# Fitting a nanobody to the small subunit of nitrite reductase

The starting design was a 125-residue nanobody (VHH), modelled with all three of its CDR loops against the small subunit of a bacterial nitrite reductase (NADH). Every structure and outcome here comes from computation, not from measured binding.

Target: MTQALKTRENTDIQQWMTVCTVTDIFPNTGVCALVEGQQVAIFRVQTNGEDKVFALSNYDPFSKANVLSRGILGDRQGVIKVASPIYKQNFNLATGECLDDESVSVPSYPVQIVDGNVQIGV

Starting nanobody: QVQLVESGGGVVQPGRSLRLSCAASGSTSFINRIGWYRQAPGKQRELVASIRLGLRKTNYADSVKGRFTISRDNSKNTMYLQMNSLKPEDTAVYYCYAEEYGGYSESYDDGEDYWGQGTQVTVSS

Co-folded model of the target and the binder:
């Protein structure tokens, strides 16, 4: 039996909070927003005119500073990542896992775009 | 592309335990949610347990809370479902599930969903 493609179930997400519009973020950069008292770095990655938006905690555990939104976006062997501006550790934008230290990760938040609005799932 | 392979199903008596395994291979760097679904004969497929990887947040169906535990090994290539105190109503085909990140606009179907072929769990007295 062929398994049908289905709309995803997000029953684990309690609410979606609008933080900005997609156009509030320059392509291939990040901004920071406050979401339920936490600083969240929100990144816009544009490829072939299409946008992907990612959200990580803004806190860099290596430098102990809220700086990840200021990081340099890039690609390491097909993995879209951000390099922290302080000590240059790289974080997978989709998962928050550190590419340079498997024992380290930062929170990665669900994101959606509705009518041009960036929404973070909490 | 991601391939998912389940194992560990079987026939057990009520009250016993089983542990299901799901091995993932392929391009897994964009997978941000993993889990288990099940489908009993004549019923719709239902979520059993999931992990949202970036938040390390687990979610369980009410019918399995306290009895089932989802986990992941250190290599992150294998996911498990520990099923304790099994009941006849847990009889179903269990499917491993993984989804890619979905941060696009609502006008696009973001990322792929991946399903295993399923493993049968039968709980009978």
């Amino acid at each position: 039996m062929t398994q049908a493609l289905k709309t995803r179930e997000n029953t684990d997400i309690q609410q979606w909070m609008t933080v900005c519009t997609v156009t509030d973020i320059f392509p291939n950069t990040g901004v920071c927003a406050l979401v339920e008292g936490q600083q969240v770095a929100i990144f816009r990655v544009q490829t072939n005119g299409e946008d992907k938006v990612f959200a990580l905690s803004n806190y860099d555990p290596f430098s102990k500073a809220n700086v990840l939104s200021r990081g340099i976006l890039g690609d390491r062997q097909g993995v879209i990542k951000v390099a922290s501006p302080i000590y240059k550790q790289n974080f997978n934008l989709a998962t928050g896992e550190c590419l340079d230290d498997e024992s380290v990760s930062v929170p990665s938040y669900p994101v959606q775009i509705v009518d041009g609005n960036v929404q973070i799932g909490v | 592309q991601v391939q998912l392979v389940e194992s560990g199903g079987g026939v057990v008596q009520p009250g016993r335990s089983l542990r299901l395994s799901c091995a993932a291979s392929g391009s897994t760097s964009f997978i941000n949610r993993i889990g288990w679904y099940r489908q009993a004969p004549g019923k719709q497929r239902e979520l059993v347990a999931s992990i949202r990887l970036g938040l390390r947040k687990t979610n369980y169906a009410d019918s399995v809370k306290g009895r089932f535990t989802i986990s992941r090994d250190n290599s992150k290539n294998t996911m498990y479902l520990q099923m304790n105190s099994l009941k006849p109503e847990d009889t179903a085909v269990y499917y491993c599930y993984a989804e890619e990140y979905g941060g696009y606009s609502e006008s696009y179907d973001d990322g792929e969903d991946y399903w295993g072929q399923g493993t049968q769990v039968t709980v009978s007295s």

Numbering runs sequentially along each chain, without an antibody scheme. CDR1 rested against the target's Ile80 and Ala94. CDR2 lay along the target's Ser108 to Pro110 and reached Asp12 in its N-terminal loop. CDR3 formed salt bridges with the target's Arg8 and hydrogen bonds to the strand carrying Val53.

Each variant was built on the best design so far, called the incumbent, and compared with it. Changed residues always belong to the binder.

## 1. Positions 54 and 105

Threonine replaced both Gly54, whose CDR2 backbone hydrogen-bonded to that of the target's Ser108, and Ser105, which grazed the target's Ile113 from CDR3. Carrying these changes, the binder was greatly impaired in predicted binding. It could not be placed reliably on the target. A branched side chain may have crowded the backbone pairing at 54, though neither change was tested alone.

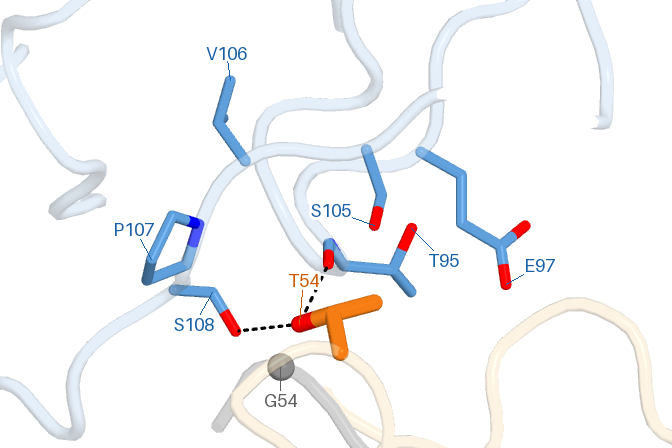
Threonine in place of Gly54 near the target's Pro107 and Ser108, with the old residue in gray, the new in orange and the target in blue. In every panel, a dashed line is a polar contact in that particular model; the text goes by what most predictions agree on, which may be fewer bonds.

## 2. Positions 54 and 99

Next came alanine in place of Gly54 and asparagine in place of Glu99, a CDR3 salt-bridge partner of the target's Arg8. The pair was highly unfavorable for predicted binding, and no trustworthy pose emerged. Position 54 may need glycine's small size or backbone freedom, but removing the charge opposite Arg8 could also explain the result.

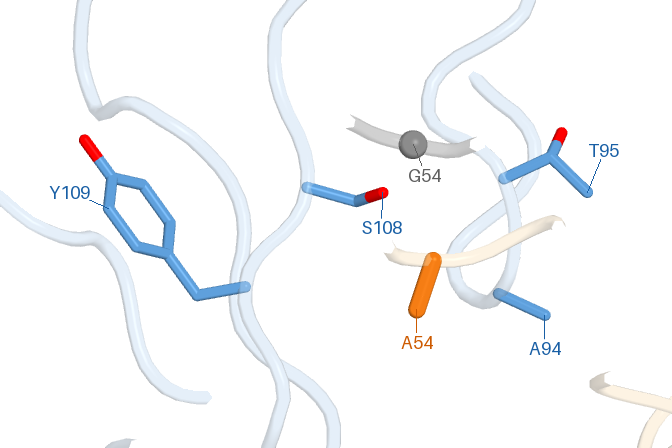
Alanine in place of Gly54, with the target's Ala94, Thr95, Ser108 and Tyr109.

## 3. Positions 100 and 106

In CDR3, aspartate replaced Glu100, whose backbone hydrogen-bonded to the target's Arg8, and arginine replaced Glu106, which brushed the target's Ile113 and Asp115. The computed verdict was severe impairment, with the binding position left uncertain. The old contacts do not explain so large a loss.

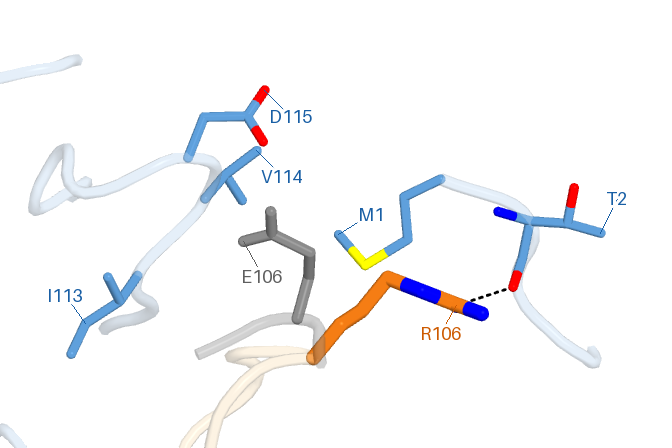
Arginine in place of Glu106, near the target's Ile113, Val114 and Asp115.

## 4. Position 33

This variant had phenylalanine in place of Arg33, a CDR1 residue that hydrogen-bonded to the backbone of the target's Glu9. The predicted effect on binding was favorable, and it became the incumbent.

Phe33 lay against the target's Asp12, and the binder's Asn32 gained hydrogen bonds to the target's Ser108 and Ala94 backbone. The binder's Asn59 and Gly103 lost their bonds to the target's Thr11 and Val53, respectively. A rigid ring may have offered the N-terminal loop a better resting surface than flexible arginine did.

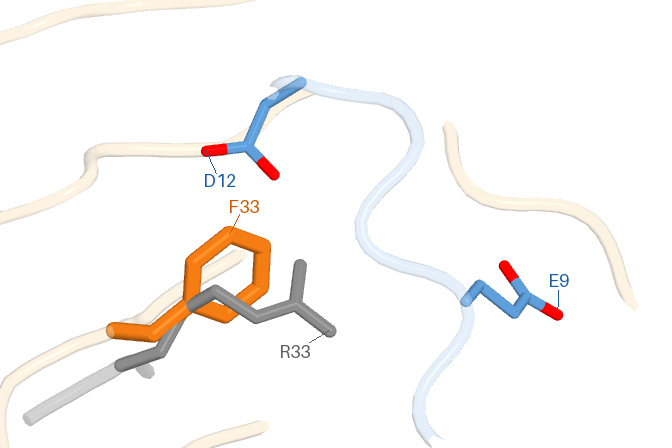
Phenylalanine in place of Arg33, beside the target's Glu9 and Asp12.

## 5. Position 108

Tryptophan replaced Tyr108 in CDR3, which leaned on the target's Leu5 and Glu50. By the model's reckoning, this variant was about as good a binder as the incumbent, which stayed. Trp108 made no lasting contact, and the binder's Leu55 slipped off the target's Pro110. The tyrosine's packing apparently contributed little.

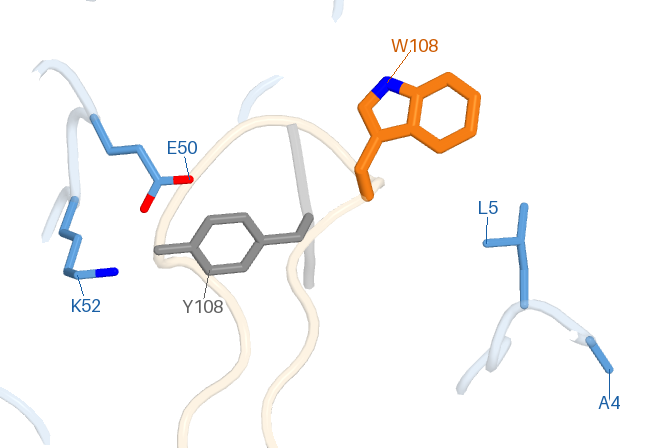
Tryptophan in place of Tyr108, with the target's Leu5, Glu50 and Lys52.

## 6. Positions 52 and 59

In CDR2, lysine replaced Arg52 and histidine replaced Asn59. The arginine had formed a salt bridge with the target's Asp12, hydrogen-bonded to Asn10 and touched Ile13 and Pro110; the asparagine also sat against Asp12.

Introduced together, the changes severely compromised predicted affinity, leaving no dependable pose. Lysine keeps the charge but lacks arginine's flat, hydrogen-bonding guanidinium group. That may have mattered, as may histidine's extra bulk.

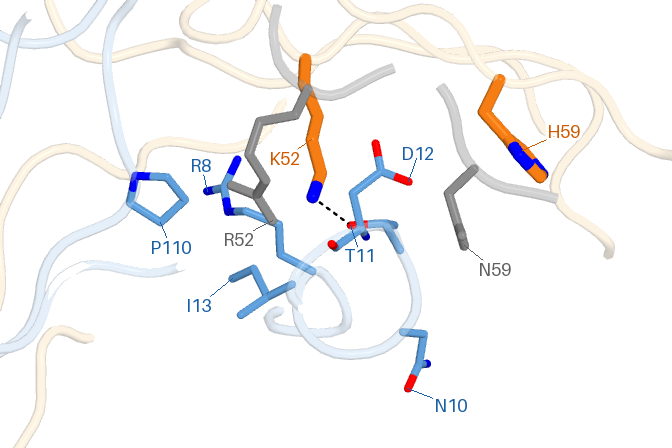
Lysine in place of Arg52 and histidine in place of Asn59, around the target's Asn10, Asp12 and Pro110.

## 7. Positions 52 and 102

Here tyrosine replaced Arg52, and valine replaced Gly102, a CDR3 residue skimming the target's Lys52 and Phe54. Carrying both, the binder was impaired in predicted binding.

Tyr52 met the target's Thr11 and Pro110 and hydrogen-bonded to the Ser108 backbone, while Val102 remained peripheral. Losing the Asp12 salt bridge was a plausible cause, although contacts elsewhere disappeared too.

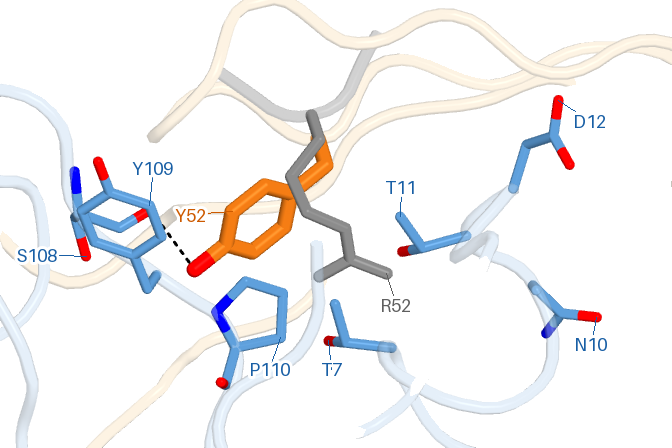
Tyrosine in place of Arg52, among the target's Thr11, Asp12, Ser108 and Pro110.

## 8. Position 32

Histidine replaced Asn32, which hydrogen-bonded to the target's Ser108 and Ala94 backbone. The change was unfavorable for modelled binding. His32 made neither bond and only grazed Ala94, suggesting that the larger ring could not position its polar atoms as the compact amide had.

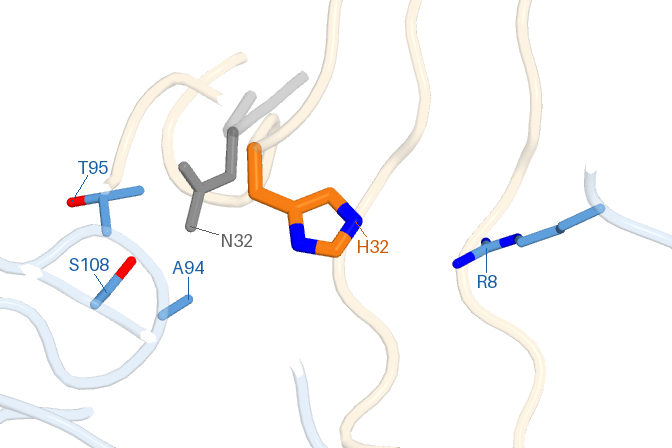
Histidine in place of Asn32, near the target's Ala94 and Ser108.

## 9. Positions 31 and 55

Phenylalanine replaced Ile31, at the fringe of the target's Thr95, and aspartate replaced Leu55, which covered the target's Ser108, Tyr109 and Pro110. The predicted verdict was a large impairment, with no convincing placement. A carboxylate is costly to bury against tyrosine and proline rings, so Asp55 was a likely contributor, though Phe31 could not be excluded.

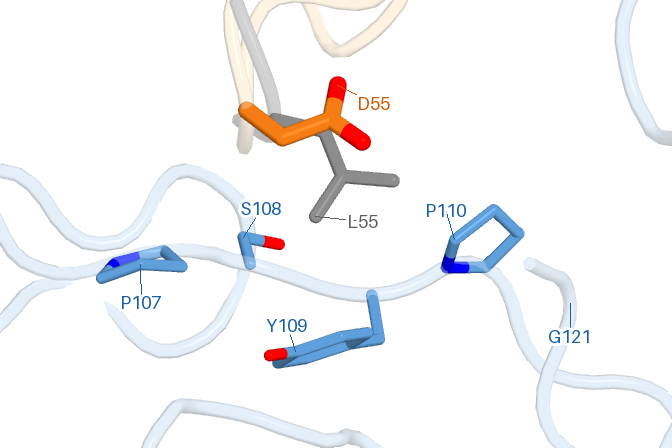
Aspartate in place of Leu55 by the target's Ser108, Tyr109 and Pro110, with the variant laid onto the earlier design's pose.

## 10. Positions 29 and 50

Valine replaced Ser29 in CDR1, whose backbone hydrogen-bonded to the target's Asn92, and lysine replaced Ser50 in CDR2, just within reach of the target's Asp12. The computed effect on binding was strongly detrimental, and the pose was unresolved. Either larger side chain might have crowded its surroundings, but the contacts do not settle the cause.

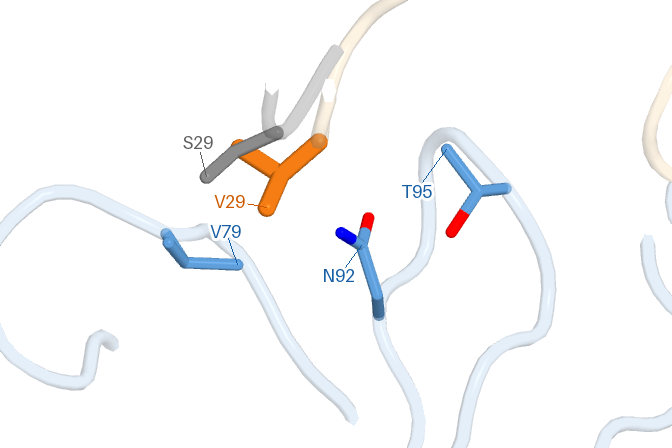
Valine in place of Ser29 near the target's Val79, Asn92 and Thr95, with the variant superposed on the earlier design's pose.

## 11. Positions 52 and 104

Leucine replaced Arg52, and isoleucine replaced Tyr104. This CDR3 tyrosine paired its backbone with the target's Val53 and lay along Val111, Gln112 and Ile113. By the model's reckoning, the variant was a weaker binder than the incumbent.

Ile104 preserved the tyrosine's contacts, whereas Leu52 kept only Pro110. Despite new contacts from the binder's Phe33 and Asn59, the loss of arginine's polar interactions again looked the likelier explanation.

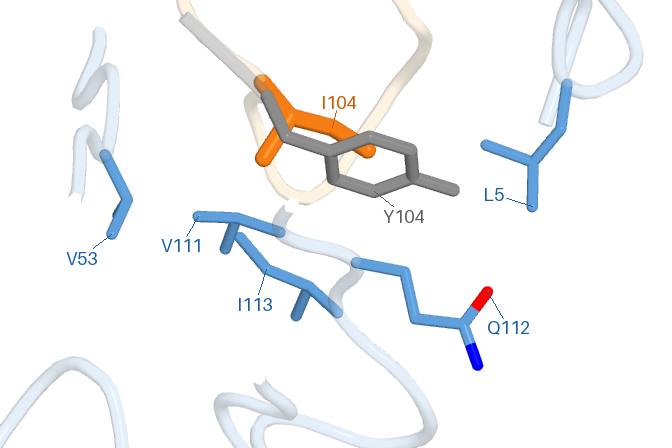
Isoleucine in place of Tyr104, beside the target's Val53, Val111, Gln112 and Ile113.

## 12. Positions 55 and 111

This variant combined tyrosine in place of Leu55, on the target's Ser108 to Pro110 patch, with aspartate in place of Gly111, whose CDR3 backbone hydrogen-bonded to the target's Arg8. Together they sharply compromised expected affinity, and no credible pose remained. Tyrosine may have been too large for the patch, or the loop may have needed glycine's flexibility.

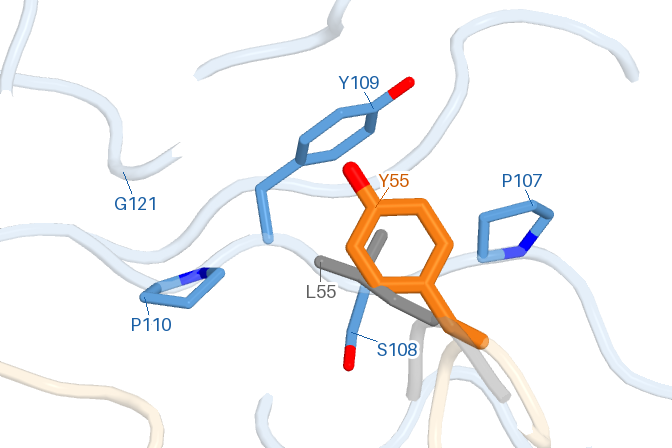
Tyrosine in place of Leu55, with the target's Ser108, Tyr109 and Pro110.

## 13. Positions 55 and 108

Asparagine replaced Leu55 on that same patch, and histidine replaced Tyr108, the neighbor of the target's Leu5 and Glu50. Carrying these, the binder was greatly impaired in predicted binding.

Asn55 merely brushed the target's Ser108, and His108 found no steady partner. The binder's Asn32 lost its hydrogen bonds, although its Arg72 regained a salt bridge with the target's Glu97. Since Trp108 had shed the tyrosine's contacts harmlessly, losing leucine's nonpolar surface seemed the more probable cause.

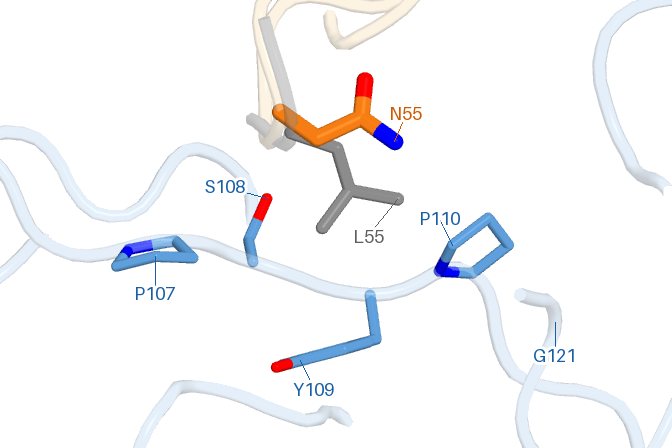
Asparagine in place of Leu55, near the target's Ser108, Tyr109 and Pro110.

## 14. Positions 103 and 104

Asparagine replaced Gly103, which lightly touched the target's Lys52, Val53 and Phe54. Phenylalanine replaced Tyr104, the backbone partner of the target's Val53. The pair was favorable for predicted binding and joined Phe33 in a new incumbent.

CDR3 settled differently. Asn103 hydrogen-bonded to the target's Val53 backbone and nestled against Ile113. Phe104 paired its backbone with the target's Val111 and Ile113, and tucked in among Arg8, Glu9, Asn10, Ile13, Trp16 and Gln112. Some polar contacts were lost, including the binder's Asp113 salt bridge to Arg8. Dropping the hydroxyl may have made the ring easier to bury, but neither change can be credited alone.

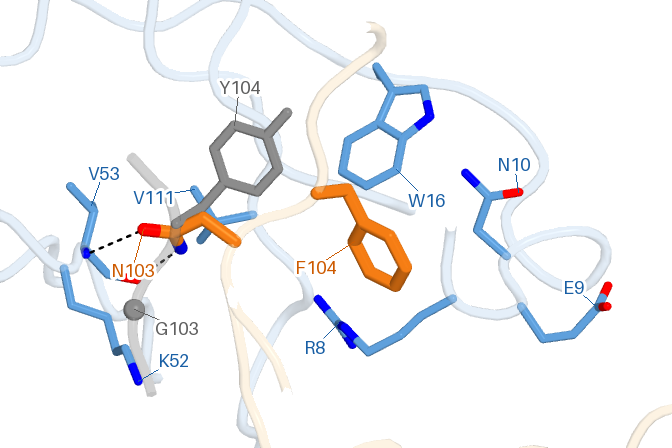
Asparagine in place of Gly103 and phenylalanine in place of Tyr104 among the target's Arg8, Trp16, Val53 and Val111, with the old binder laid onto the new pose.

## 15. Position 108

Arginine replaced Tyr108, which by now only skimmed the target's Leu5. The computed verdict was impairment. Arg108 held no stable contact, Phe104 lost touch with the target's Asn10 and Ile13, and the binder's Glu106 came close to the like-charged Asp115 of the target. The cost was probably indirect, through a shift in CDR3.

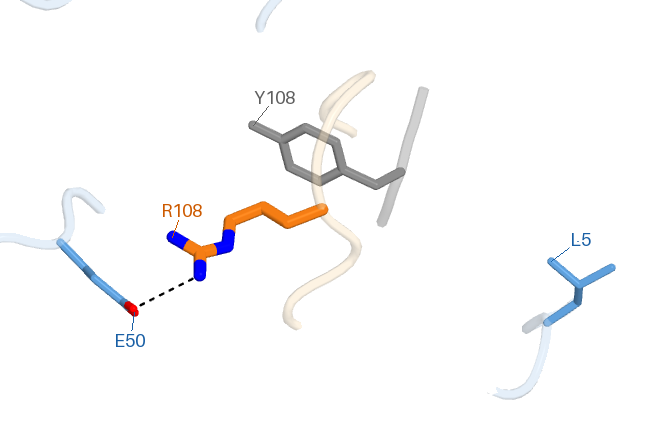
Arginine in place of Tyr108, with the target's Leu5 and Glu50.

## What this target wants

The best design overall was variant 14, carrying Phe33, Asn103 and Phe104. Its predicted binding was far better than the start's, and its interface was modelled with confidence.

Final nanobody: QVQLVESGGGVVQPGRSLRLSCAASGSTSFINFIGWYRQAPGKQRELVASIRLGLRKTNYADSVKGRFTISRDNSKNTMYLQMNSLKPEDTAVYYCYAEEYGNFSESYDDGEDYWGQGTQVTVSS

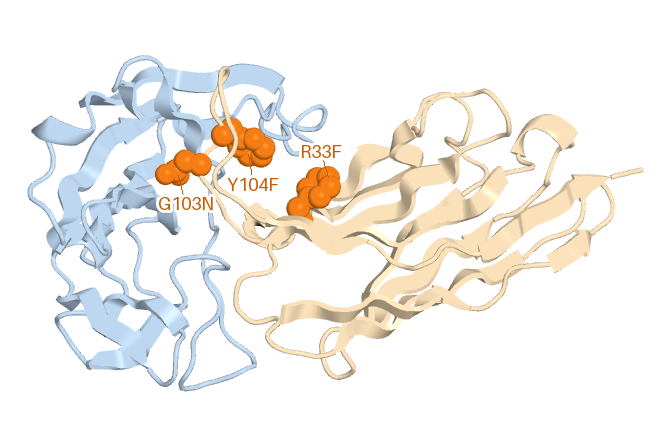
The final complex, with the target pale blue, the binder pale orange and side chains that differ from the start as orange spheres.

The predictions favor aromatic surfaces against the target's N-terminal loop: the binder's Phe33 by Glu9, and Phe104 reaching toward Ile13 and Trp16, with Asn103 bonding to the neighboring strand. The binder's Phe30 and Tyr101 covered the target's Phe54 and Ala94. Complementary charges completed the fit, with the binder's Arg52 facing Asp12 and its Glu99 and Asp109 facing Arg8.

The predictions also favor keeping asparagine at binder position 32, glycine at 54 and a medium-sized nonpolar leucine at 55. They argue against histidine at 32, arginine at 108, and any of the replacements tried at 52, 54 or 55, though those last three positions were only ever changed alongside another.